# Reading a Mixed Surface: Nanobody Mutations against a DUF3891 Protein

One lysine gives this site its character: a positive charge on a helix, ringed by leucines, phenylalanines and a tyrosine. It belongs to a DUF3891 domain-containing protein, the target of the nanobody studied here.

Target sequence (possibly one domain of the protein): MIFREKNEKESILIRQHDHGFLAGEIARHIIEDFFEDKIYLKETIDAIYEHDRGWIELDKVPILNDTKNIPYTFMDCPSSLRFVFYTIGLNAIEESNPYGALLCSKHFLSFSLNEEDEEMMSFYKNELERQKRILKTLTKEQYAMFDKHYRLLKFCDELSLYVCMNKPGVKKKDEIDLFKEGFEGIEMFNSKGEKPIQAEWVDEETIQITSFPFKTEFYTYVKYKTINKHEVKEKGIVKADREAEMKKQNIRFIQ
Starting nanobody, numbered sequentially along the chain: QVQLVESGGGLVQAGGSLRLSCAASGFLFEAFPMGWYRQAPGKEREFVAAIDPLFGFTYYADSVKGRFTISRDNAKNTVYLQMNSLKPEDTAVYYCAVRRPGLGRGGKPKYYWGQGTQVTVSS

In silico complex, binder last:
């Protein structure tokens, strides 16, 4: 679950799988000529759409963090819940797309690690075994392209989070710190930039991207709910969420 | 607590060879890429070599390609740097490194360094 404040009375909730849809929409517009060989590019894009599918069940019912008085987010969800659903999601991806599951497994292991967290350590060890098993099935060509596919997943996830975690139309100086200075580790998609690829809102629906790595300017959306804080207090977060309308935030990426 | 301990440095004549070792502890070694960096007196620390944990990809600075070989042994939590055809310009303190995800929001990578081992190549 992604959470942001809309105003003093309202909050925005975005389900991780709906963020995943946005990440996949971004990915499918990548300039294909960045990839010398198109092998497994479709499998990679499909994996980007699906990378957070482990959150589907967990995000059906927002769980209030009583200390912060906001829902648990993807950043602070308890390990005893999070890693079980990550494993379920990765198992489901592997059934039809083992290459995509390898990408997503590497992606989840790139997050923060606390060696004292037993659930997290168990998850990491299990995912290393998944990676070893799938790695044995890769061709030389898959190996050659894998890092670029992984970097595409990283970029699209980060750009999607940039969109979801900022207020639409926010001024650059008022953006959250995350990705405010651009996107690192994706130099293969930055054909002419002297600076990292950067994003900036130019209005409430429009985001400008430097060194534009996409085929064309494009439109997409992300689904969200608006939650009334007073209704959360009166009815609880579960009923407030269930009664809230699912809406679409329109997004245009421009050069 | 991440600990990296380099060994195998020393004095060698130009054209000679050395093998550096880095013993790692306090983290899940097989999950992370490992690297070697070096710093000559009065210069900034520079990249030498890196090795992917599971995929076996190796990366080298242009100045060491064909002369240096990085390897790892996940069972021993150890990374190696075989240095052949050594030149006086290879003289530096050599550092083992691991790049890990940061804790908390943002996930900014954090580098952990050993104390270094001196390599001196005489002409």
């Amino acid at each position: 679950m992604i959470f942001r404040e809309k105003n003093e009375k309202e909050s925005i909730l975005i389900r991780q799988h709906d963020h995943g849809f946005l990440a996949g929409e971004i990915a499918r517009h990548i300039i294909e000529d960045f990839f010398e060989d198109k092998i497994y590019l479709k499998e990679t894009i499909d994996a980007i759409y699906e990378h957070d599918r482990g959150w589907i069940e967990l995000d059906k019912v927002p769980i209030l963090n009583d200390t912060k008085n906001i829902p648990y987010t993807f950043m602070d969800c308890p390990s005893s819940l999070r890693f079980v659903f990550y494993t379920i999601g990765l198992n489901a991806i592997e059934e039809s797309n083992p290459y995509g599951a390898l990408l997503c497994s590497k992606h989840f292991l790139s997050f923060s690690l606390n060696e004292e967290d037993e659930e997290m350590m168990s998850f990491y060890k299990n995912e290393l075994e998944r990676q070893k098993r799938i790695l044995k099935t890769l061709t030389k060509e898959q190996y050659a392209m894998f890092d670029k596919h992984y970097r595409l997943l990283k970029f699209c996830d980060e750009l999607s989070l940039y969109v979801c975690m900022n207020k639409p139309g926010v001024k650059k100086k008022d953006e959250i710190d995350l990705f405010k200075e651009g996107f690192e580790g994706i130099e293969m998609f930055n054909s002419k930039g002297e600076k990292p690829i950067q994003a900036e809102w130019v209005d409430e629906e429009t985001i400008q991207i430097t060194s534009f790595p996409f085929k064309t300017e494009f439109y997409t959306y992300v689904k969200y709910k608006t939650i009334n804080k007073h209704e959360v207090k009166e009815k609880g977060i579960v009923k407030a969420d269930r009664e809230a309308e699912m809406k679409k935030q329109n997004i245009r990426f421009i050069q | 607590q991440v600990q990296l301990v380099e060994s195998g440095g020393g004095l060698v004549q130009a054209g000679g060879s050395l093998r550096l070792s880095c013993a790692a502890s306090g983290f899940l070694f097989e999950a992370f890429p490992m690297g070697w960096y070096r710093q000559a007196p009065g210069k900034e620390r520079e990249f030498v070599a890196a090795i992917d944990p599971l995929f076996g990809f190796t990366y080298y600075a242009d100045s060491v390609k064909g002369r240096f070989t990085i390897s790892r042994d996940n069972a021993k939590n150890t990374v190696y740097l075989q240095m052949n055809s050594l030149k006086p310009e290879d003289t530096a303190v050599y550092y083992c490194a691991v790049r890990r995800p940061g804790l908390g929001r943002g996930g900014k990578p954090k580098y952990y360094w050993g104390q270094g081992t001196q390599v001196t190549v005489s002409s």

The lysine is the target's K106. In the starting model, the binder's D52 forms a salt bridge with it, while the binder's F55 packs against it and its neighbors L102, L135, Y143 and F146. Structures and outcomes alike are computed, not measured: a model builds each interface, and the effect on binding is predicted from it. Each variant is built on the incumbent, the best design so far, and its mutations are kept only if it is predicted to bind better.

## L28Q + L54F + R105Y

This variant touches three loops. In CDR1, L28 packs on the target's M121, K125 and L128; in CDR2, L54 packs on L128, Q131 and K132; in CDR3, R105 has no lasting contact. The variant's predicted affinity for the target decreases sharply, and the starting design stays the incumbent. The model finds no trustworthy placement for the new side chains. Polar glutamine probably suits the greasy M121 and L128 less well than leucine, but the three mutations cannot be separated.

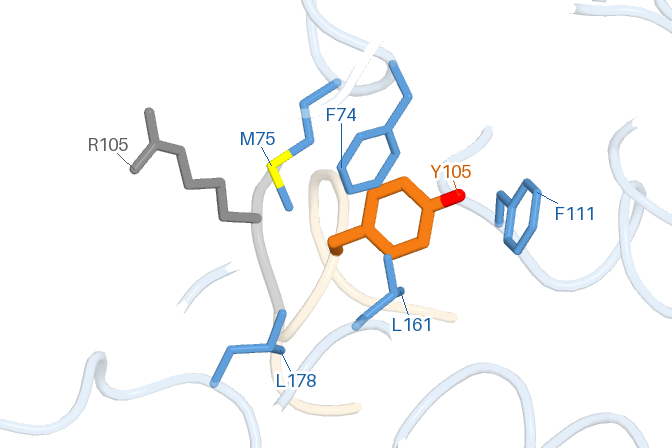
Close-up of R105Y, laid onto the earlier design's pose, with the old side chain in gray, the new one in orange and the target's F74, M75, F111, L161 and L178 in blue. Only one of the repeated predictions is pictured each time, with dashes for its possible hydrogen bonds; the description keeps to bonds found in a majority of the models.

## F55R + L103A + G104M

F55, in CDR2, packs on the target's L102, K106, L135, Y143 and F146. In CDR3, L103 and G104 only graze S112. It seems that this variant binds the target far less strongly than the incumbent, by prediction, and it is dropped. No reliable new contacts emerge. Arginine brings a positive charge to a pocket that already holds K106, a likely source of repulsion, though the CDR3 mutations may contribute.

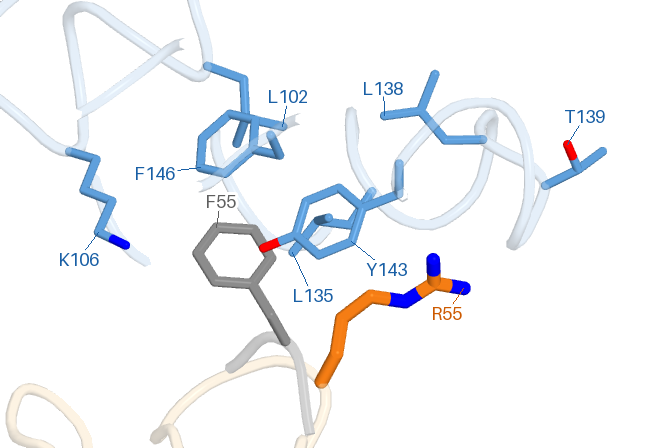
Close-up of F55R with the target's L102, K106, L135, L138, T139, Y143 and F146.

## G26N + P101Q + L103S

G26, in CDR1, makes no steady contact. In CDR3, P101 packs on the target's S110 and F111, and L103 grazes S112. With these mutations in place, the binder appears to match the incumbent in predicted binding, so they are not carried forward. Q101 keeps F111 and gains backbone hydrogen bonding with S112; N26 brushes E115 and S103 brushes M75. Elsewhere, the binder's F57 and Y59 reach D147. The new polar contacts may simply offset the lost packing on S110.

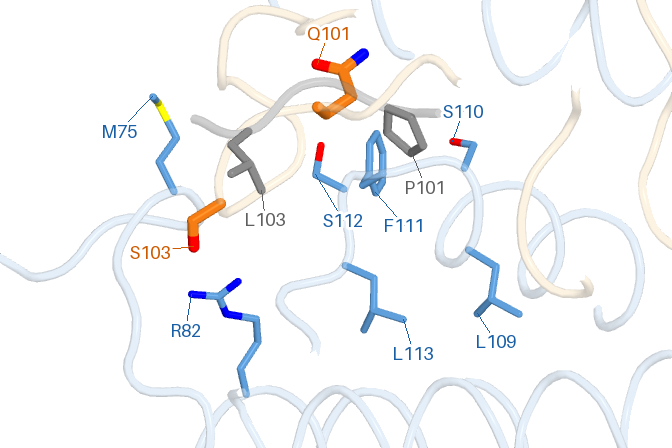
Close-up of P101Q and L103S with the target's M75, R82, L109, S110, F111, S112 and L113.

## L28T + L103F

L28 again starts from its packing on the target's M121, K125 and L128, and L103 from its light touch on S112. The variant's predicted affinity for the target decreases, and the incumbent stands. Neither new side chain is placed with confidence. Threonine is smaller and more polar than leucine, so it probably covers M121 and L128 less well; what F103 adds or costs is unclear.

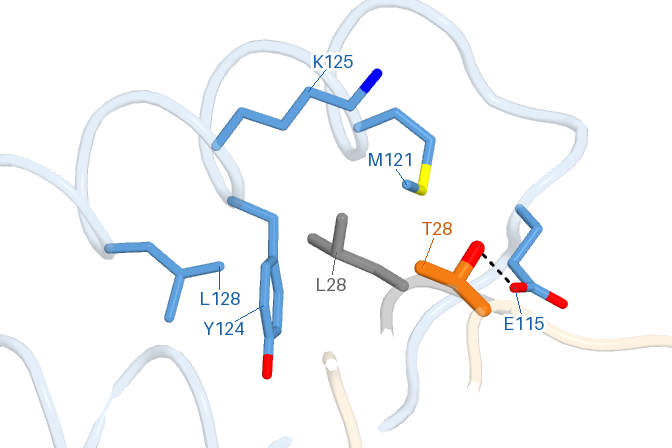
Close-up of L28T with the target's E115, M121, Y124, K125 and L128.

## F27I + F57M + R100I

F27, in CDR1, grazes the target's E115; F57, in CDR2, packs on Y143; R100, in CDR3, forms a salt bridge with E115. It seems that this variant binds much less strongly than the incumbent, by prediction, and its mutations are discarded. The modelled interface is too uncertain to show new contacts. Isoleucine cannot pair with E115's charge, a plausible part of the loss, but F57M removes an aromatic ring at the same time.

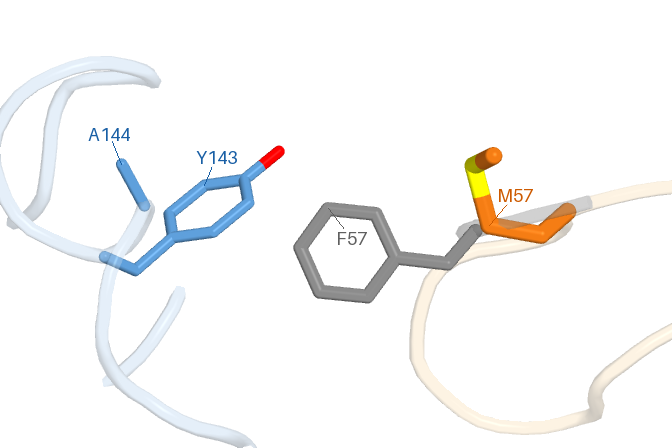
Close-up of F57M with the target's Y143 and A144.

## F55Y + F57L + R100M

F55 sits among the target's L102, K106, L135, Y143 and F146, F57 lies on Y143, and R100 pairs with E115. With all three replaced, the binder appears to underperform the incumbent by a wide predicted margin, and nothing is carried forward. Again no dependable pose appears. Y55 keeps the ring but adds a polar hydroxyl, which may sit poorly among greasy neighbors; the other two mutations blur that reading.

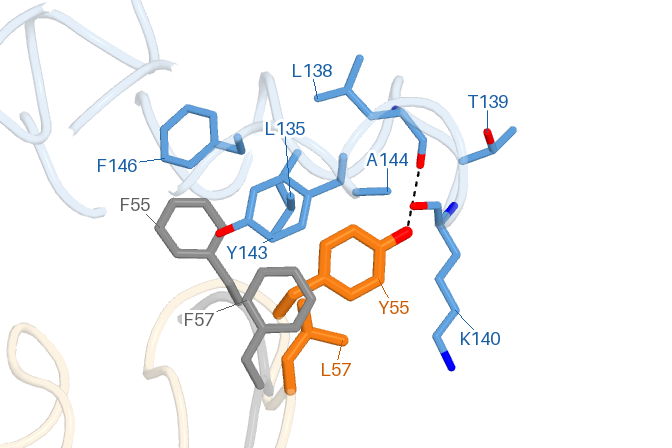
Close-up of F55Y and F57L with the target's L135, L138, T139, K140, Y143, A144 and F146.

## F55L + F57R + R100V

The same three positions change again, from the same starting contacts: F55 in its pocket around K106, F57 on Y143, and R100 with E115. The variant's predicted affinity for the target decreases greatly, leaving the incumbent in place. The new side chains have no settled contacts. L55 stays greasy but loses the aromatic ring, which suggests that greasiness alone may not be enough here, although the two companion mutations could also account for the drop.

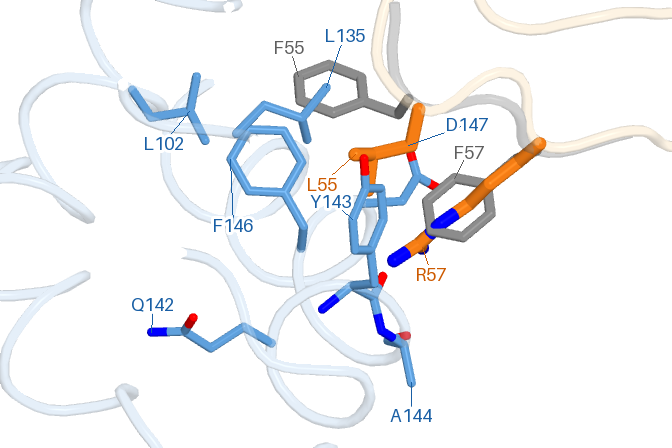
Close-up of F55L and F57R, laid onto the earlier design's pose, with the target's L102, L135, Q142, Y143, A144, F146 and D147.

## L28T + G102H + R105V

L28 packs on the target's M121, K125 and L128, G102 grazes S112, and R105 has no steady partner. It seems that this variant binds the target less strongly than the incumbent, by prediction, so it is not kept. The model gives no firm contacts for any of the three. L28T now appears in a second weaker variant with different companions, which fits the idea that threonine is a poor match for this greasy patch.

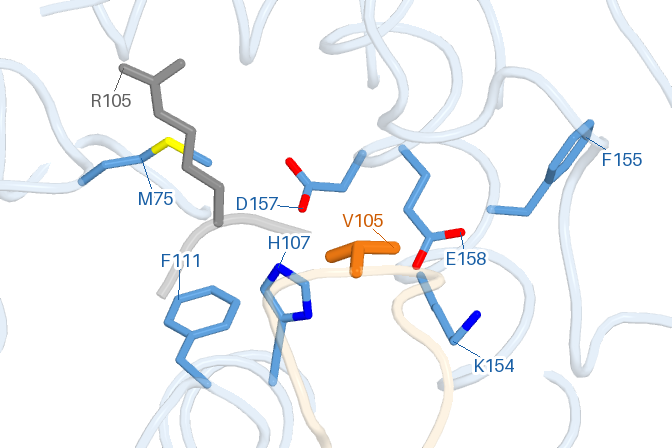
Close-up of R105V, laid onto the earlier design's pose, with the target's M75, H107, F111, K154, F155, D157 and E158.

## L54V + R100Y

L54 packs on the target's L128, Q131 and K132, and R100 forms its salt bridge with E115. With L54V + R100Y in place, the binder appears to match the incumbent in predicted binding, and the incumbent is retained. V54 keeps only Q131. Y100 holds E115 through a hydrogen bond and packing, so a polar aromatic can probably stand in for the charge pair. F55 gains Q131 but loses Y143, F57 reaches D147, and D52 now lies near the like-charged D147.

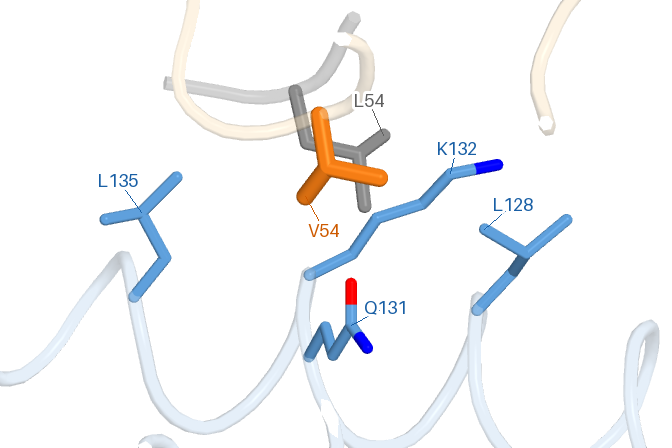
Close-up of L54V with the target's L128, Q131, K132 and L135.

## L54K + G104Q

L54 again begins on the target's L128, Q131 and K132, while G104 grazes S112. The variant's predicted affinity for the target decreases strongly, and both mutations are dropped. No confident contacts replace the old ones. K54 would put a positive charge beside K132, so repulsion is a likely factor, with G104Q as a possible second one.

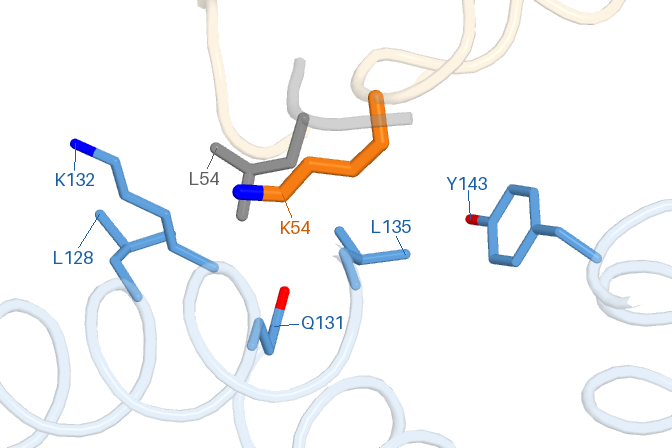
Close-up of L54K with the target's L128, Q131, K132, L135 and Y143.

## L28H + L54G

Both mutations fall on side chains that meet the target's L128: L28, which also packs on M121 and K125, and L54, which also packs on Q131 and K132. It seems that this variant binds far less strongly than the incumbent, by prediction, and the incumbent remains. The new residues cannot be placed reliably. Glycine has no side chain to pack and histidine is more polar than leucine, so greasy cover is probably lost at both points.

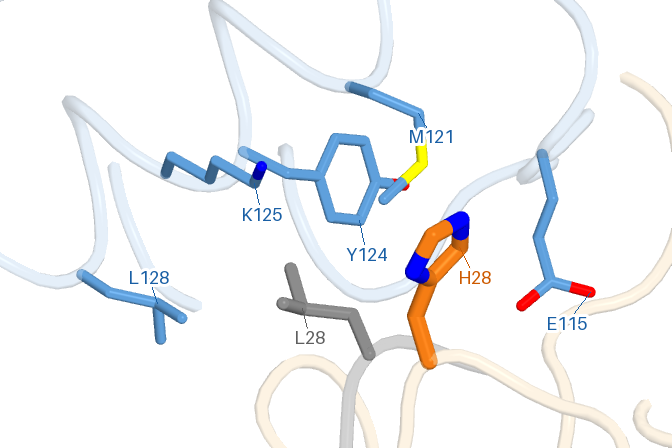
Close-up of L28H with the target's E115, M121, Y124, K125 and L128.

## F27K + L28Y + G104A

F27 grazes the target's E115, L28 packs on M121, K125 and L128, and G104 grazes S112. With these three in place, the binder appears to match the incumbent in predicted binding, and they are not carried forward. Y28 keeps M121 and K125, K27 has no steady contact, and A104 brushes M75, F111 and S112. Y59 gains hydrogen bonds to D147 and R151 and F57 reaches D147, while E30 and L54 lose L128 and F55 loses Y143. Gains and losses may roughly cancel.

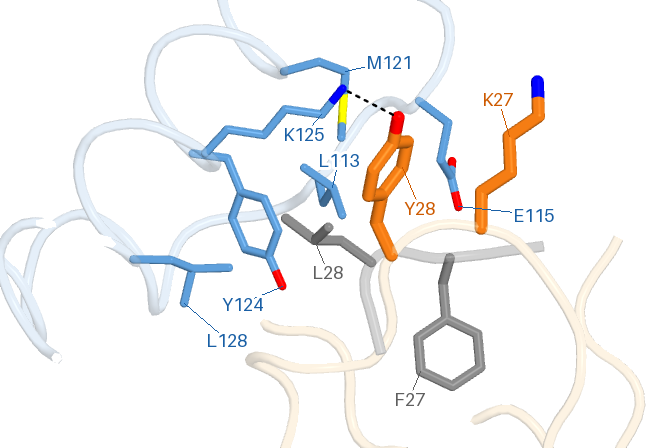
Close-up of L28Y and F27K with the target's L113, E115, M121, Y124, K125 and L128.

## L54V + L103S

L54 packs on the target's L128, Q131 and K132; L103 barely reaches S112. The variant's predicted affinity for the target increases, so it becomes the incumbent and both mutations carry forward. V54 keeps Q131 alone, S103 still only brushes S112, and F57 gains packing on D147. These small shifts do not really explain the gain.

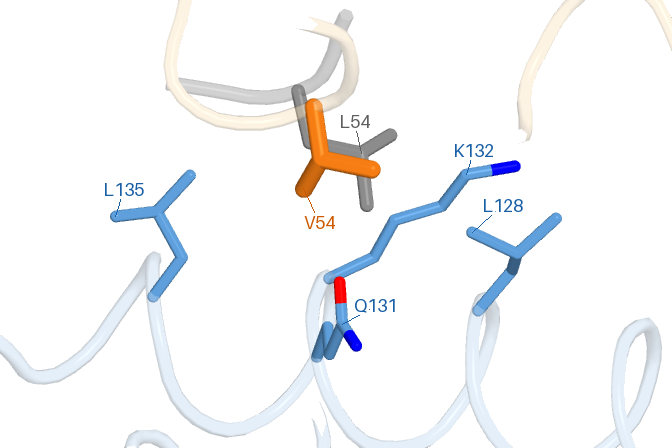
Close-up of L54V with the target's L128, Q131, K132 and L135.

## R100Y + G104F + R105P

In the new incumbent, R100 still pairs with the target's E115 and G104 has no steady contact, but R105 packs on F74, F111 and L161 and forms a salt bridge with D157. It seems that this variant binds more strongly than the incumbent, by prediction, and it takes over with all three mutations. Y100 hydrogen-bonds to and packs on E115, F104 packs on F74, M75 and L178, and P105 keeps its greasy contacts without the salt bridge. Elsewhere, F32 reaches E115, F55 reaches Q131, and Y59 hydrogen-bonds to R151. The added greasy contact probably outweighs the lost charge pairs, though no single mutation can be credited.

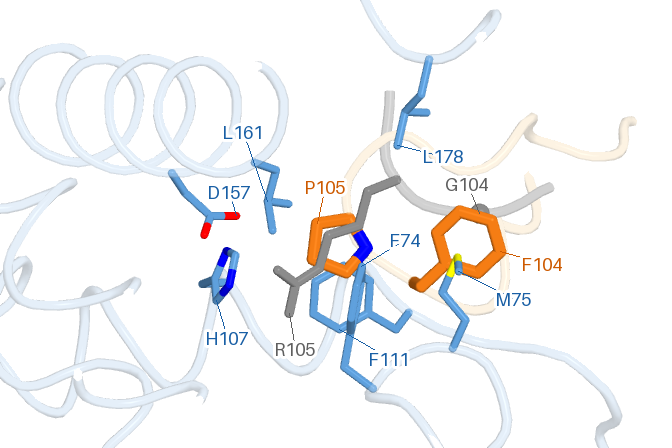
Close-up of R105P and G104F with the target's F74, M75, H107, F111, D157, L161 and L178.

## F32A + F57P

F32, in CDR1, packs on the target's E115, and F57 packs on Y143, F146 and D147. With both replaced, the binder appears to underperform the incumbent by a large predicted margin, and the mutations are rejected. Neither A32 nor P57 makes a steady contact. F55 also loses its backbone hydrogen bond to Y143, while Y100 gains L113. Removing two aromatic rings likely strips away packing that nothing nearby replaces.

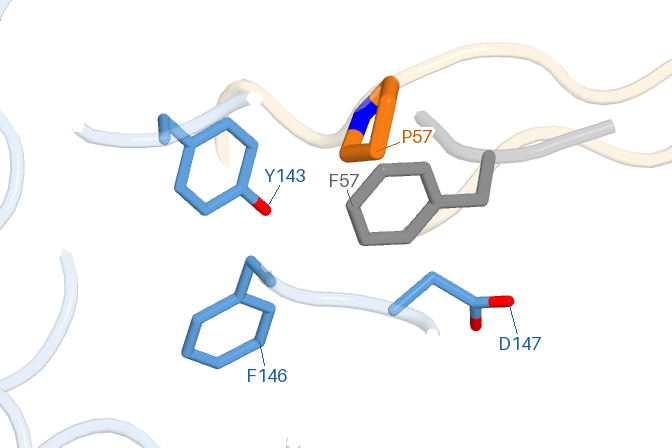
Close-up of F57P with the target's Y143, F146 and D147.

## P33E + G107A

P33, in CDR1, has no steady contact with the target, and G107, in CDR3, only brushes L178. The variant's predicted affinity for the target increases, and both mutations join the incumbent. E33 still touches nothing steadily and A107 still brushes L178. A31 gains L113, L28 loses M121, and D52 no longer sits near the like-charged D147. Relief of that repulsion may help, but the contacts leave most of the gain unexplained.

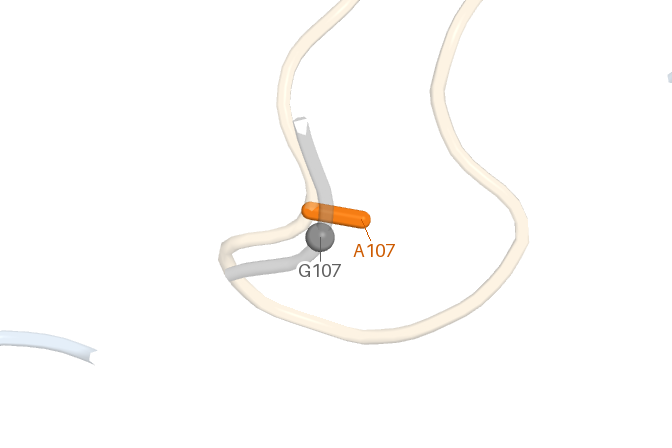
Close-up of G107A, with no target residue close enough to be drawn.

## The best design

The last incumbent is the best overall. It carries P33E, L54V, R100Y, L103S, G104F, R105P and G107A, and is predicted to bind far more strongly than the starting design, through a confidently modelled interface.

Final nanobody sequence: QVQLVESGGGLVQAGGSLRLSCAASGFLFEAFEMGWYRQAPGKEREFVAAIDPVFGFTYYADSVKGRFTISRDNAKNTVYLQMNSLKPEDTAVYYCAVRYPGSFPGAKPKYYWGQGTQVTVSS

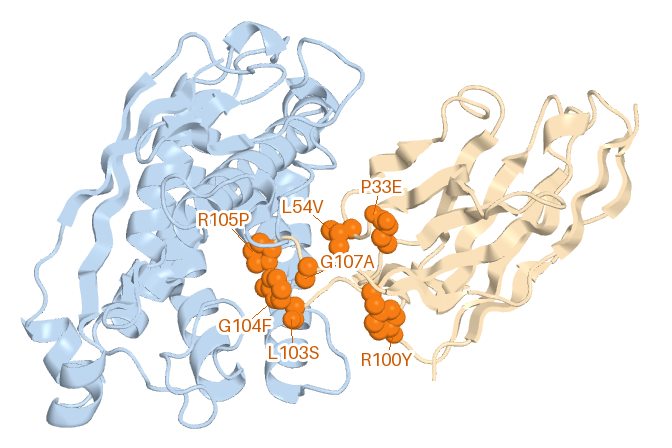
The whole final complex, with the target in pale blue, the binder in pale orange and the side chains that differ from the start as orange spheres.

## What this target wants from a binder

The predictions favor an aromatic anchor in CDR2. Position 55 looks best as phenylalanine, set among the target's L102, K106, L135 and F146: arginine, tyrosine and leucine all appear in much weaker variants, though always with other mutations. Position 57 also favors phenylalanine, against Y143, F146 and D147; methionine, leucine, arginine and proline all sit in much weaker variants, again in company.

Position 54 tolerates valine. Phenylalanine, lysine and glycine appear only in losing combinations, and a positive charge beside K132 is best avoided. At position 28, leucine remains the safest choice: tyrosine is tolerated in one combination, while threonine, glutamine and histidine accompany losses.

Near E115, position 100 needs a side chain that can engage an acid. Arginine and tyrosine both do so, whereas isoleucine, methionine and valine appear only in losing variants that also alter F57. Further along CDR3, phenylalanine at 104 and proline at 105 suit the greasy area around F74, M75 and F111, but they are tested only together. Serine at 103 is acceptable.

D52, paired with K106, and Y59, bonded to D147 and R151, are never mutated, so their value is inferred from contacts alone. The gain that comes with P33E and G107A is a reminder that a predicted improvement need not come from a visible new contact at the mutated position.